A glutamate set between a phenylalanine and a tyrosine stands out on the binding site of the DUF2958 domain-containing protein from Halarsenatibacter silvermanii. It places a negative charge on a strand otherwise rich in surfaces for packing. Our binder is a nanobody, and every structure and outcome here is computed, with no input from binding measurements.

Target sequence: MQLLTGEMRERLPTPEEIREEDDPKALAKFFHPTSGWSWYATAFDPEREIFLGLVDGQFLEYGTFSLAELEKASGALGLGVERDRFFDPLPISKLREKLERGEHV

Starting nanobody: EVQLQESGGGLVQAGGSLRLSCAASGSTISDYDMGWYRQAPGKQREVVAVISFFGYTYYVDSVKGRFTISRDNAKNTVYLQMNSLKPEDTAVYYCNVREHLGSTDSEWGKGTLVTVSS

Computed backbone of the complex, before any changes:
């Protein structure tokens, strides 16, 4: 599965474009089916191919994550990272509340 | 290989302040996400604050408005300013560096103890 499409590259803002936003929107979700990790992108830096967003993994935290690392995992054994094609964008503050309550997003 | 050394912990009265430092060596931190985490006795390690290499900051709700994370790339150091300390902030505080969140290539410091007495 292609994780970052050409359409997404055009729609995702850069980290600089959202620098002044207090509560940016999560615009894409990736997940690893067997580990339970999820990644929620608010921005993408095309030069470094790094996302900015919320990561629900060992901790729930906002920071950066690499396109290359997500793609490497998705191609390894057919059990890699997938893009949630049914993800509805929402503000990070709301997303964090749902995740802390264990709600599906 | 990055090595991390925390300092600035100690005993402080409730309502007091401490500034933690995390000095990195072996590599520059300018392209890395860095964070502070804490572990109280008998509890799991939890995130306190993260600063991305883009400069974005994240705080757990219990410390928002009281704690400030910052970085000085020229000094290869990350800081945690802790104000209005509460007994519930008592923990070993750990610094962590990683290229990205979710990366398995991360390094932890050895920790610095913060004790907040009532």
């Amino acid at each position: 599965m292609q994780l970052l499409t050409g359409e997404m590259r055009e729609r995702l803002p850069t980290p600089e474009e959202i620098r002044e936003e207090d509560d940016p929107k999560a615009l894409a979700k990736f997940f690893h089916p067997t580990s339970g990790w999820s990644w929620y992108a608010t921005a993408f830096d095309p030069e470094r191919e790094i996302f900015l967003g919320l990561v629900d993994g060992q901790f729930l935290e906002y920071g950066t994550f690499s396109l290359a690392e997500l793609e490497k995992a998705s191609g390894a054994l057919g059990l890699g990272v997938e893009r949630d094609r049914f993800f509805d964008p929402l503000p990070i503050s709301k997303l964090r509340e749902k995740l802390e309550r264990g709600e599906h997003v | 290989e990055v090595q991390l050394q925390e300092s600035g912990g100690g005993l402080v009265q409730a309502g007091g302040s401490l500034r933690l430092s995390c000095a990195a060596s072996g590599s520059t931190i300018s392209d890395y996400d860095m964070g502070w985490y804490r572990q109280a006795p008998g509890k799991q390690r939890e995130v306190v604050a993260v600063i991305s290499f883009f400069g974005y900051t994240y705080y757990v709700d219990s410390v928002k408005g009281r704690f400030t994370i910052s970085r000085d790339n020229a000094k290869n150091t990350v800081y945690l300013q802790m104000n209005s300390l509460k007994p519930e902030d008592t923990a070993v505080y750990y610094c962590n560096v990683r290229e990205h969140l979710g990366s398995t290539d991360s390094e932890w410091g050895k920790g610095t103890l913060v004790t907040v007495s009532s």

Numbering runs sequentially along each chain, without an antibody scheme. That target glutamate, Glu61, initially meets binder Tyr37 and Arg98. Further along the strand, target Thr64 hydrogen-bonds to binder Asp33 and to the backbone of binder Leu101, while aromatic residues of CDR2 cover the neighbouring surface. Each trial modifies the baseline, meaning the best design so far.

## Trial 1: F54W, Y56L, Y58N

The predicted affinity of the F54W, Y56L, Y58N variant sinks below the baseline. No reliable pose emerges, so we can read only the old contacts. Binder Tyr56 and Tyr58 hydrogen-bond to the target backbone at Pro15 and Leu60, respectively, and both lie against target Tyr62. Removing them may be costly, but the bulkier tryptophan could also contribute.

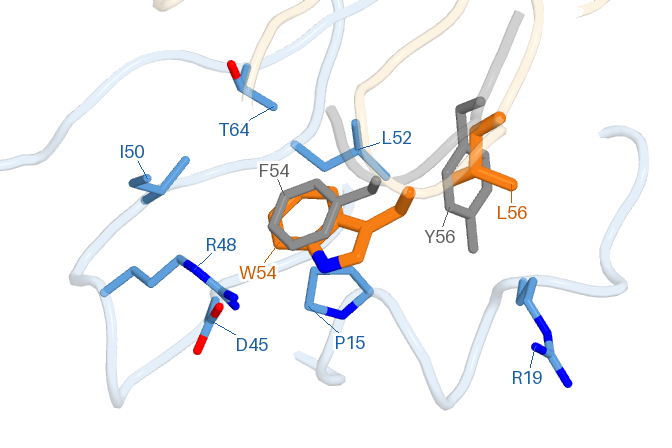
F54W and Y56L, with old side chains gray, new ones orange, and target residues including Pro15, Arg19 and Asp45 blue. The close-ups each come from a single predicted structure, whose polar contacts are dashed; the text goes by what most predictions agree on, which may be fewer bonds.

## Trial 2: F54L

Following F54L, modelled affinity is about maintained, and the baseline stands. Binder Phe54 rests against target Pro15, Asp45, Ile50 and Thr64, whereas leucine only grazes the surface. The phenyl ring's packing apparently adds little here.

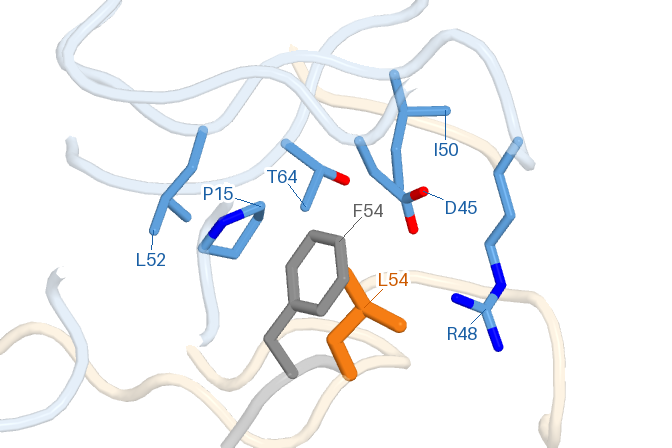
F54L beside target Pro15, Asp45, Ile50 and Thr64.

## Trial 3: Y58Q

Computed binding strength for Y58Q seems level with the baseline, so tyrosine stays. Glutamine trades a hydrogen bond to the backbone of target Leu60 for bonds to target Arg96 and the Tyr62 backbone. Binder Asp61 meanwhile loses its salt bridge to that arginine. Gains and losses plausibly cancel.

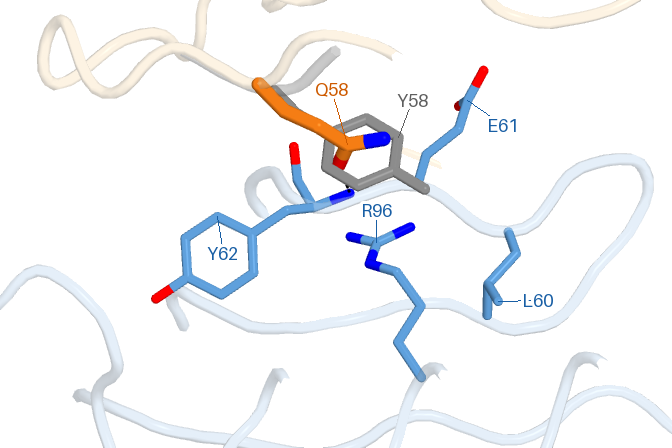
Y58Q with target Leu60, Glu61, Tyr62 and Arg96.

## Trial 4: F54Y

Binding after F54Y is predicted to be better than the baseline's. The ring still touches target Pro15, Asp45 and Thr64, and it now hydrogen-bonds to Asp45. A hydroxyl suits a carboxylate partner, which likely explains the gain, although a bond also appears between binder Tyr59 and target Arg96. We carry F54Y forward.

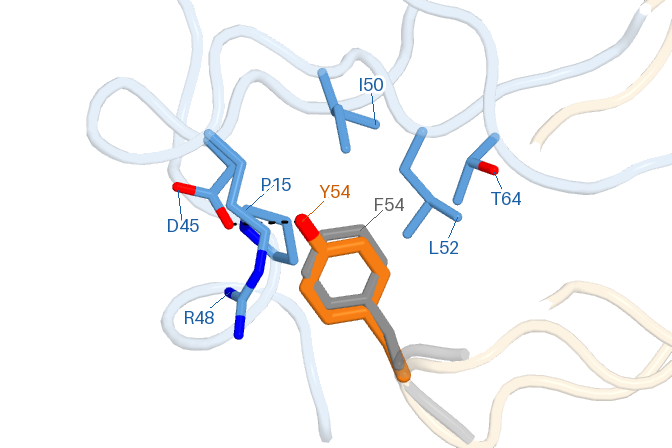
F54Y near target Pro15, Asp45 and Thr64.

## Trial 5: V50T, F53L

V50T with F53L is favorable in the prediction, and both join the baseline. Binder Val50 merely leans on target Glu61, while the similarly sized threonine can hydrogen-bond to the backbone of target Tyr62. Binder Leu53 keeps the phenylalanine's contacts with target Arg48 and Thr64 but leaves Ile50, and binder Asp31 gains a salt bridge to that arginine. Either substitution could be responsible.

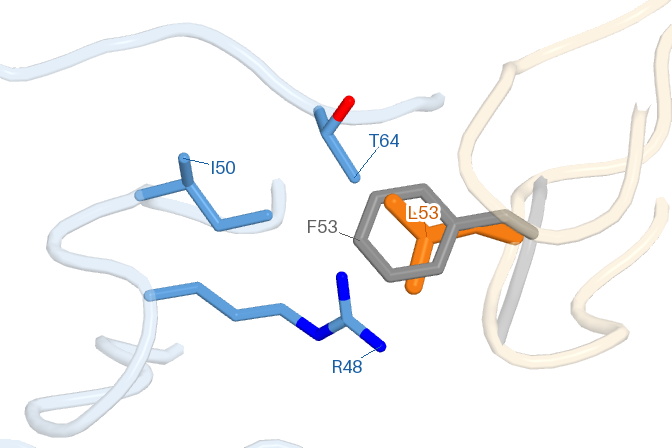
F53L with target Arg48, Ile50 and Thr64.

## Trial 6: D33R, S52D

The expected affinity of the D33R, S52D variant falls far below the baseline. Binder Arg33 pairs with target Glu61, giving up the aspartate's hydrogen bonds to target Thr64. Binder Asp52 presses on that threonine, which serine only brushed, and the bonds just gained by binder Asp31 and Thr50 vanish. Burying a carboxylate may cost something, but the trial does not separate the substitutions.

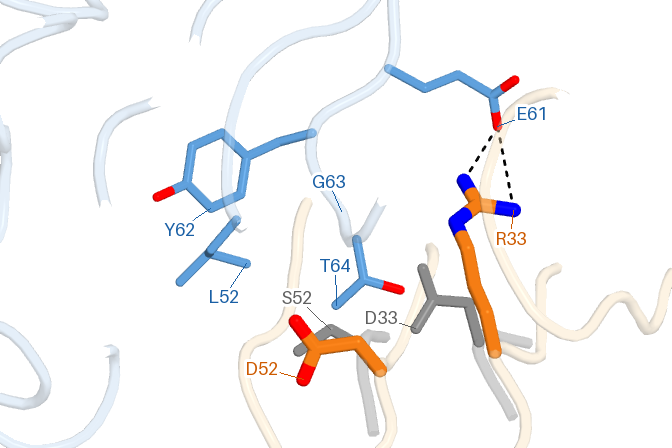
D33R and S52D along target Glu61, Tyr62, Gly63 and Thr64.

## Trial 7: Y58N, G102M

Following Y58N and G102M, predicted affinity decreases. Binder Met102 reaches target His32, Trp37 and Trp39, where glycine offered almost nothing. Binder Asn58, however, retains only faint contact with target Tyr62 and Arg96, losing the tyrosine's packing and its bond to the arginine. Binder Thr50 also loses its hydrogen bond, and these losses seem to outweigh the new packing.

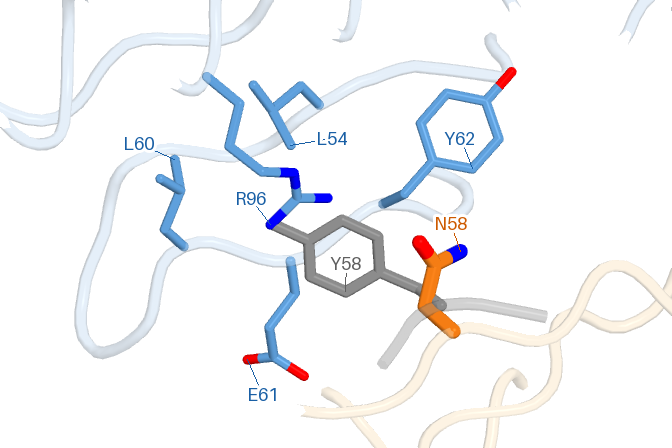
Y58N beside target Glu61, Tyr62 and Arg96.

## Trial 8: D33R, L101V, G102M

Modelled binding strength with D33R, L101V and G102M is higher than the baseline's, and all three are kept. Binder position 33 again exchanges bonds to target Thr64 for a salt bridge to target Glu61, which now hydrogen-bonds to binder Thr50 in place of Tyr37. Binder Val101 loses leucine's contact with target Tyr62 but preserves the backbone bond to Thr64. Binder Met102 settles among target Trp39, Phe65, Glu69 and Leu70, a largely hydrophobic patch suited to a flexible, nonpolar side chain.

D33R and G102M each appeared in a losing combination earlier. A group's outcome need not apply to each of its members.

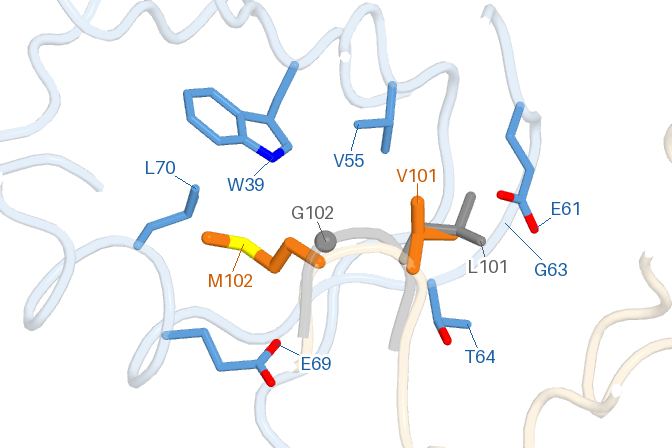
L101V and G102M with target Trp39, Val55, Thr64 and Leu70.

## Trial 9: L53T, Y58Q, V101K

Binding after L53T, Y58Q and V101K is computed to be far worse, with no dependable pose. In the baseline, binder Leu53 touches target Thr64, binder Tyr58 touches target Phe59, and binder Val101 sits over target Val55, Glu61 and Gly63. A long, charged lysine in that close fit is a plausible, unproven cause.

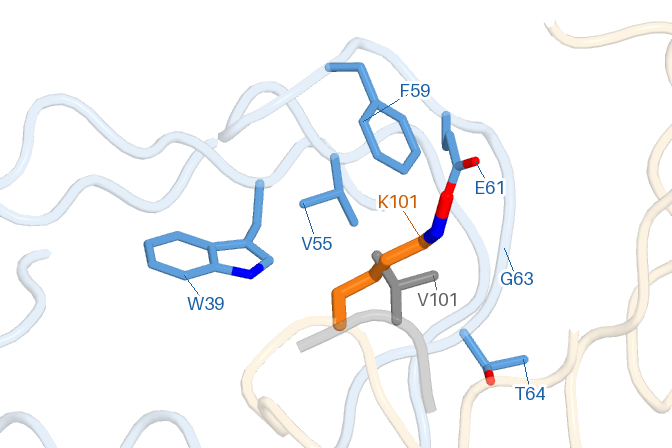
V101K near target Val55, Glu61 and Gly63.

## Trial 10: V101L

V101L alone is strongly unfavorable in the prediction, and the binder can no longer be placed with confidence. Yet leucine occupied this spot over target Val55 and Gly63 in earlier baselines. Perhaps binder Arg33 and Met102 leave room only for valine; the contacts do not settle it.

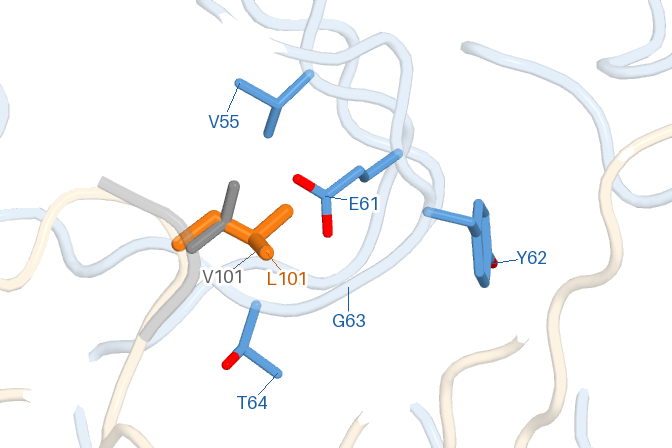
V101L with target Val55, Tyr62, Gly63 and Thr64.

## Trial 11: L53T, Y58D, S103Y

The predicted affinity of the L53T, Y58D, S103Y variant drops far below the baseline, and its pose is uncertain. Binder Ser103 hydrogen-bonds to target Glu69, a geometry that tyrosine may not reproduce. The other substitutions put packing against target Thr64 and Phe59 at risk, and aspartate could repel target Glu61.

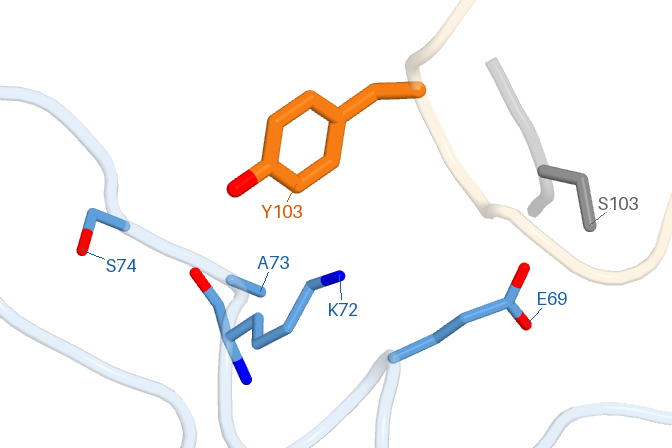
S103Y laid onto the baseline pose, near target Glu69, Lys72, Ala73 and Ser74.

## Trial 12: Y54F, V101P, M102F

Following Y54F, V101P and M102F, expected affinity decreases sharply, leaving no trustworthy pose. Proline lacks an amide hydrogen and could disrupt backbone pairing with target Thr64. A rigid ring may also fit methionine's patch around target Trp39 poorly, while binder position 54 loses its hydroxyl. We cannot apportion the loss.

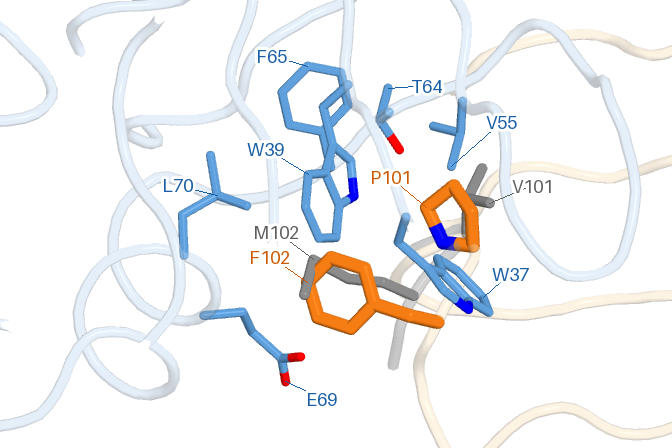
M102F and V101P among target Trp39, Val55, Thr64 and Phe65.

## Trial 13: S52D, Y58N

Computed binding strength with S52D and Y58N seems level with the baseline, which is retained. Binder Tyr58 by now touches only target Phe59; asparagine adds target Glu61 and Tyr62, bonding to the latter's backbone. Binder Asp52 meets target Gly63 more closely than serine. The cost of stripping water from that charge may offset the added contacts.

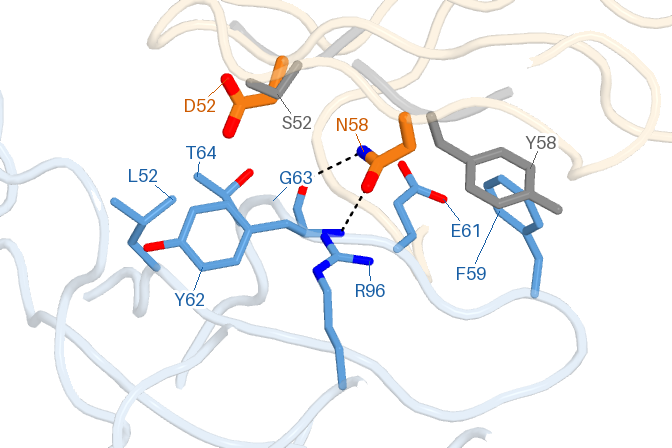
Y58N and S52D with target Phe59, Glu61, Tyr62 and Gly63.

## Trial 14: Y58N, E99L

Binding after Y58N and E99L is predicted to be better, and both enter the baseline. Binder Asn58 repeats its contacts from the previous trial. Binder Glu99 lay near target Glu69, and the leucine replacing it scarcely reaches the target. Relief of charge repulsion is thus a reasonable explanation, though neither substitution is tested alone.

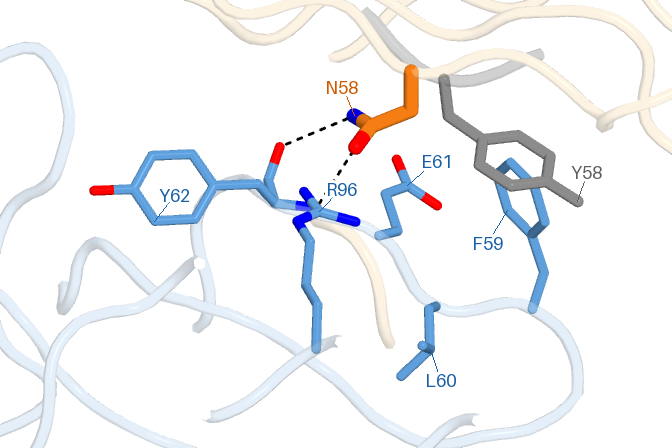
Y58N beside target Phe59, Glu61 and Tyr62.

## Trial 15: R33Q, Y54F, S103N

Together, R33Q, Y54F and S103N are strongly unfavorable in the model. Each weakens a contact with a target carboxylate: the salt bridge to Glu61 becomes a neutral hydrogen bond, the bond to Asp45 disappears, and Glu69 is only grazed. Binder Arg98 picks up a salt bridge to target Glu61, apparently without making up the difference.

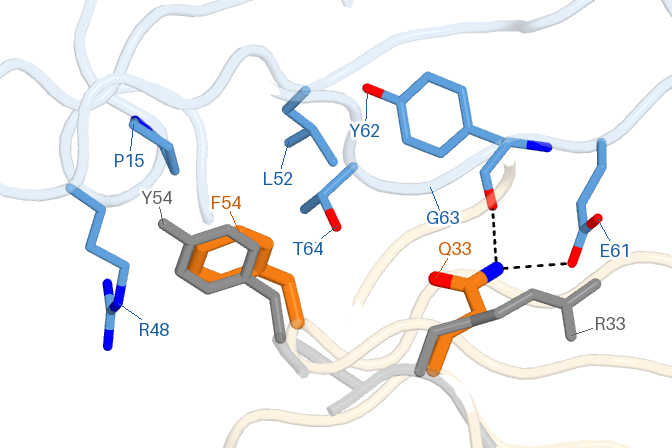
Y54F and R33Q near target Pro15, Leu52, Glu61 and Thr64.

## Trial 16: N58G, H100E

The modelled affinity of the N58G, H100E variant sinks far below the baseline. Glycine forfeits asparagine's packing and its bond to the backbone of target Tyr62. Binder His100 lies against target Ile50 and Phe65 and bonds to Thr64; glutamate loses these contacts and brings negative charge beside target Glu69, whose bond to binder Ser103 breaks. Both substitutions may contribute.

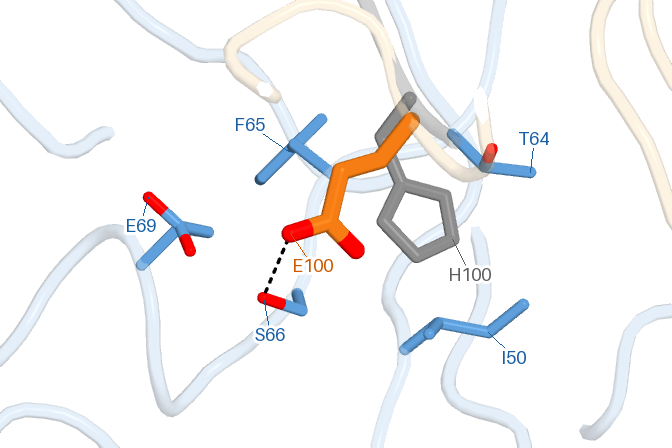
H100E with target Ile50, Thr64, Phe65, Ser66 and Glu69.

## What the predictions favor

The best design comes from trial 14 and is predicted to bind far better than the start, in a confidently modelled pose. It carries D33R, V50T, F53L, F54Y, Y58N, E99L, L101V and G102M.

Final sequence: EVQLQESGGGLVQAGGSLRLSCAASGSTISDYRMGWYRQAPGKQREVVATISLYGYTNYVDSVKGRFTISRDNAKNTVYLQMNSLKPEDTAVYYCNVRLHVMSTDSEWGKGTLVTVSS

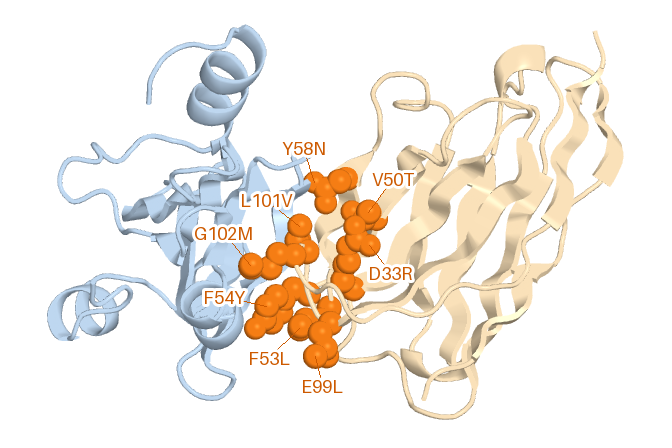
The final complex, with the target pale blue, the binder pale orange and side chains that differ from the start as orange spheres.

The predictions favor a binder that gives the target's acids partners: binder Arg33 and Thr50 for target Glu61, binder Tyr54 for target Asp45, and binder Ser103 for target Glu69. Of these, only the tyrosine's benefit is isolated by a single substitution. Binder position 58 accepts tyrosine or, depending on its neighbours, an amide that reaches the backbone of target Tyr62.

In CDR3, they favor histidine at 100 beside target Thr64, a compact valine at 101 pairing with that residue's backbone, and a flexible, nonpolar methionine at 102 against target Trp39, Phe65 and Leu70. They argue against leucine at 101 in this setting and, less directly, against lysine or proline there, bulky rings at 102 and 103, and acidic side chains near target Glu69.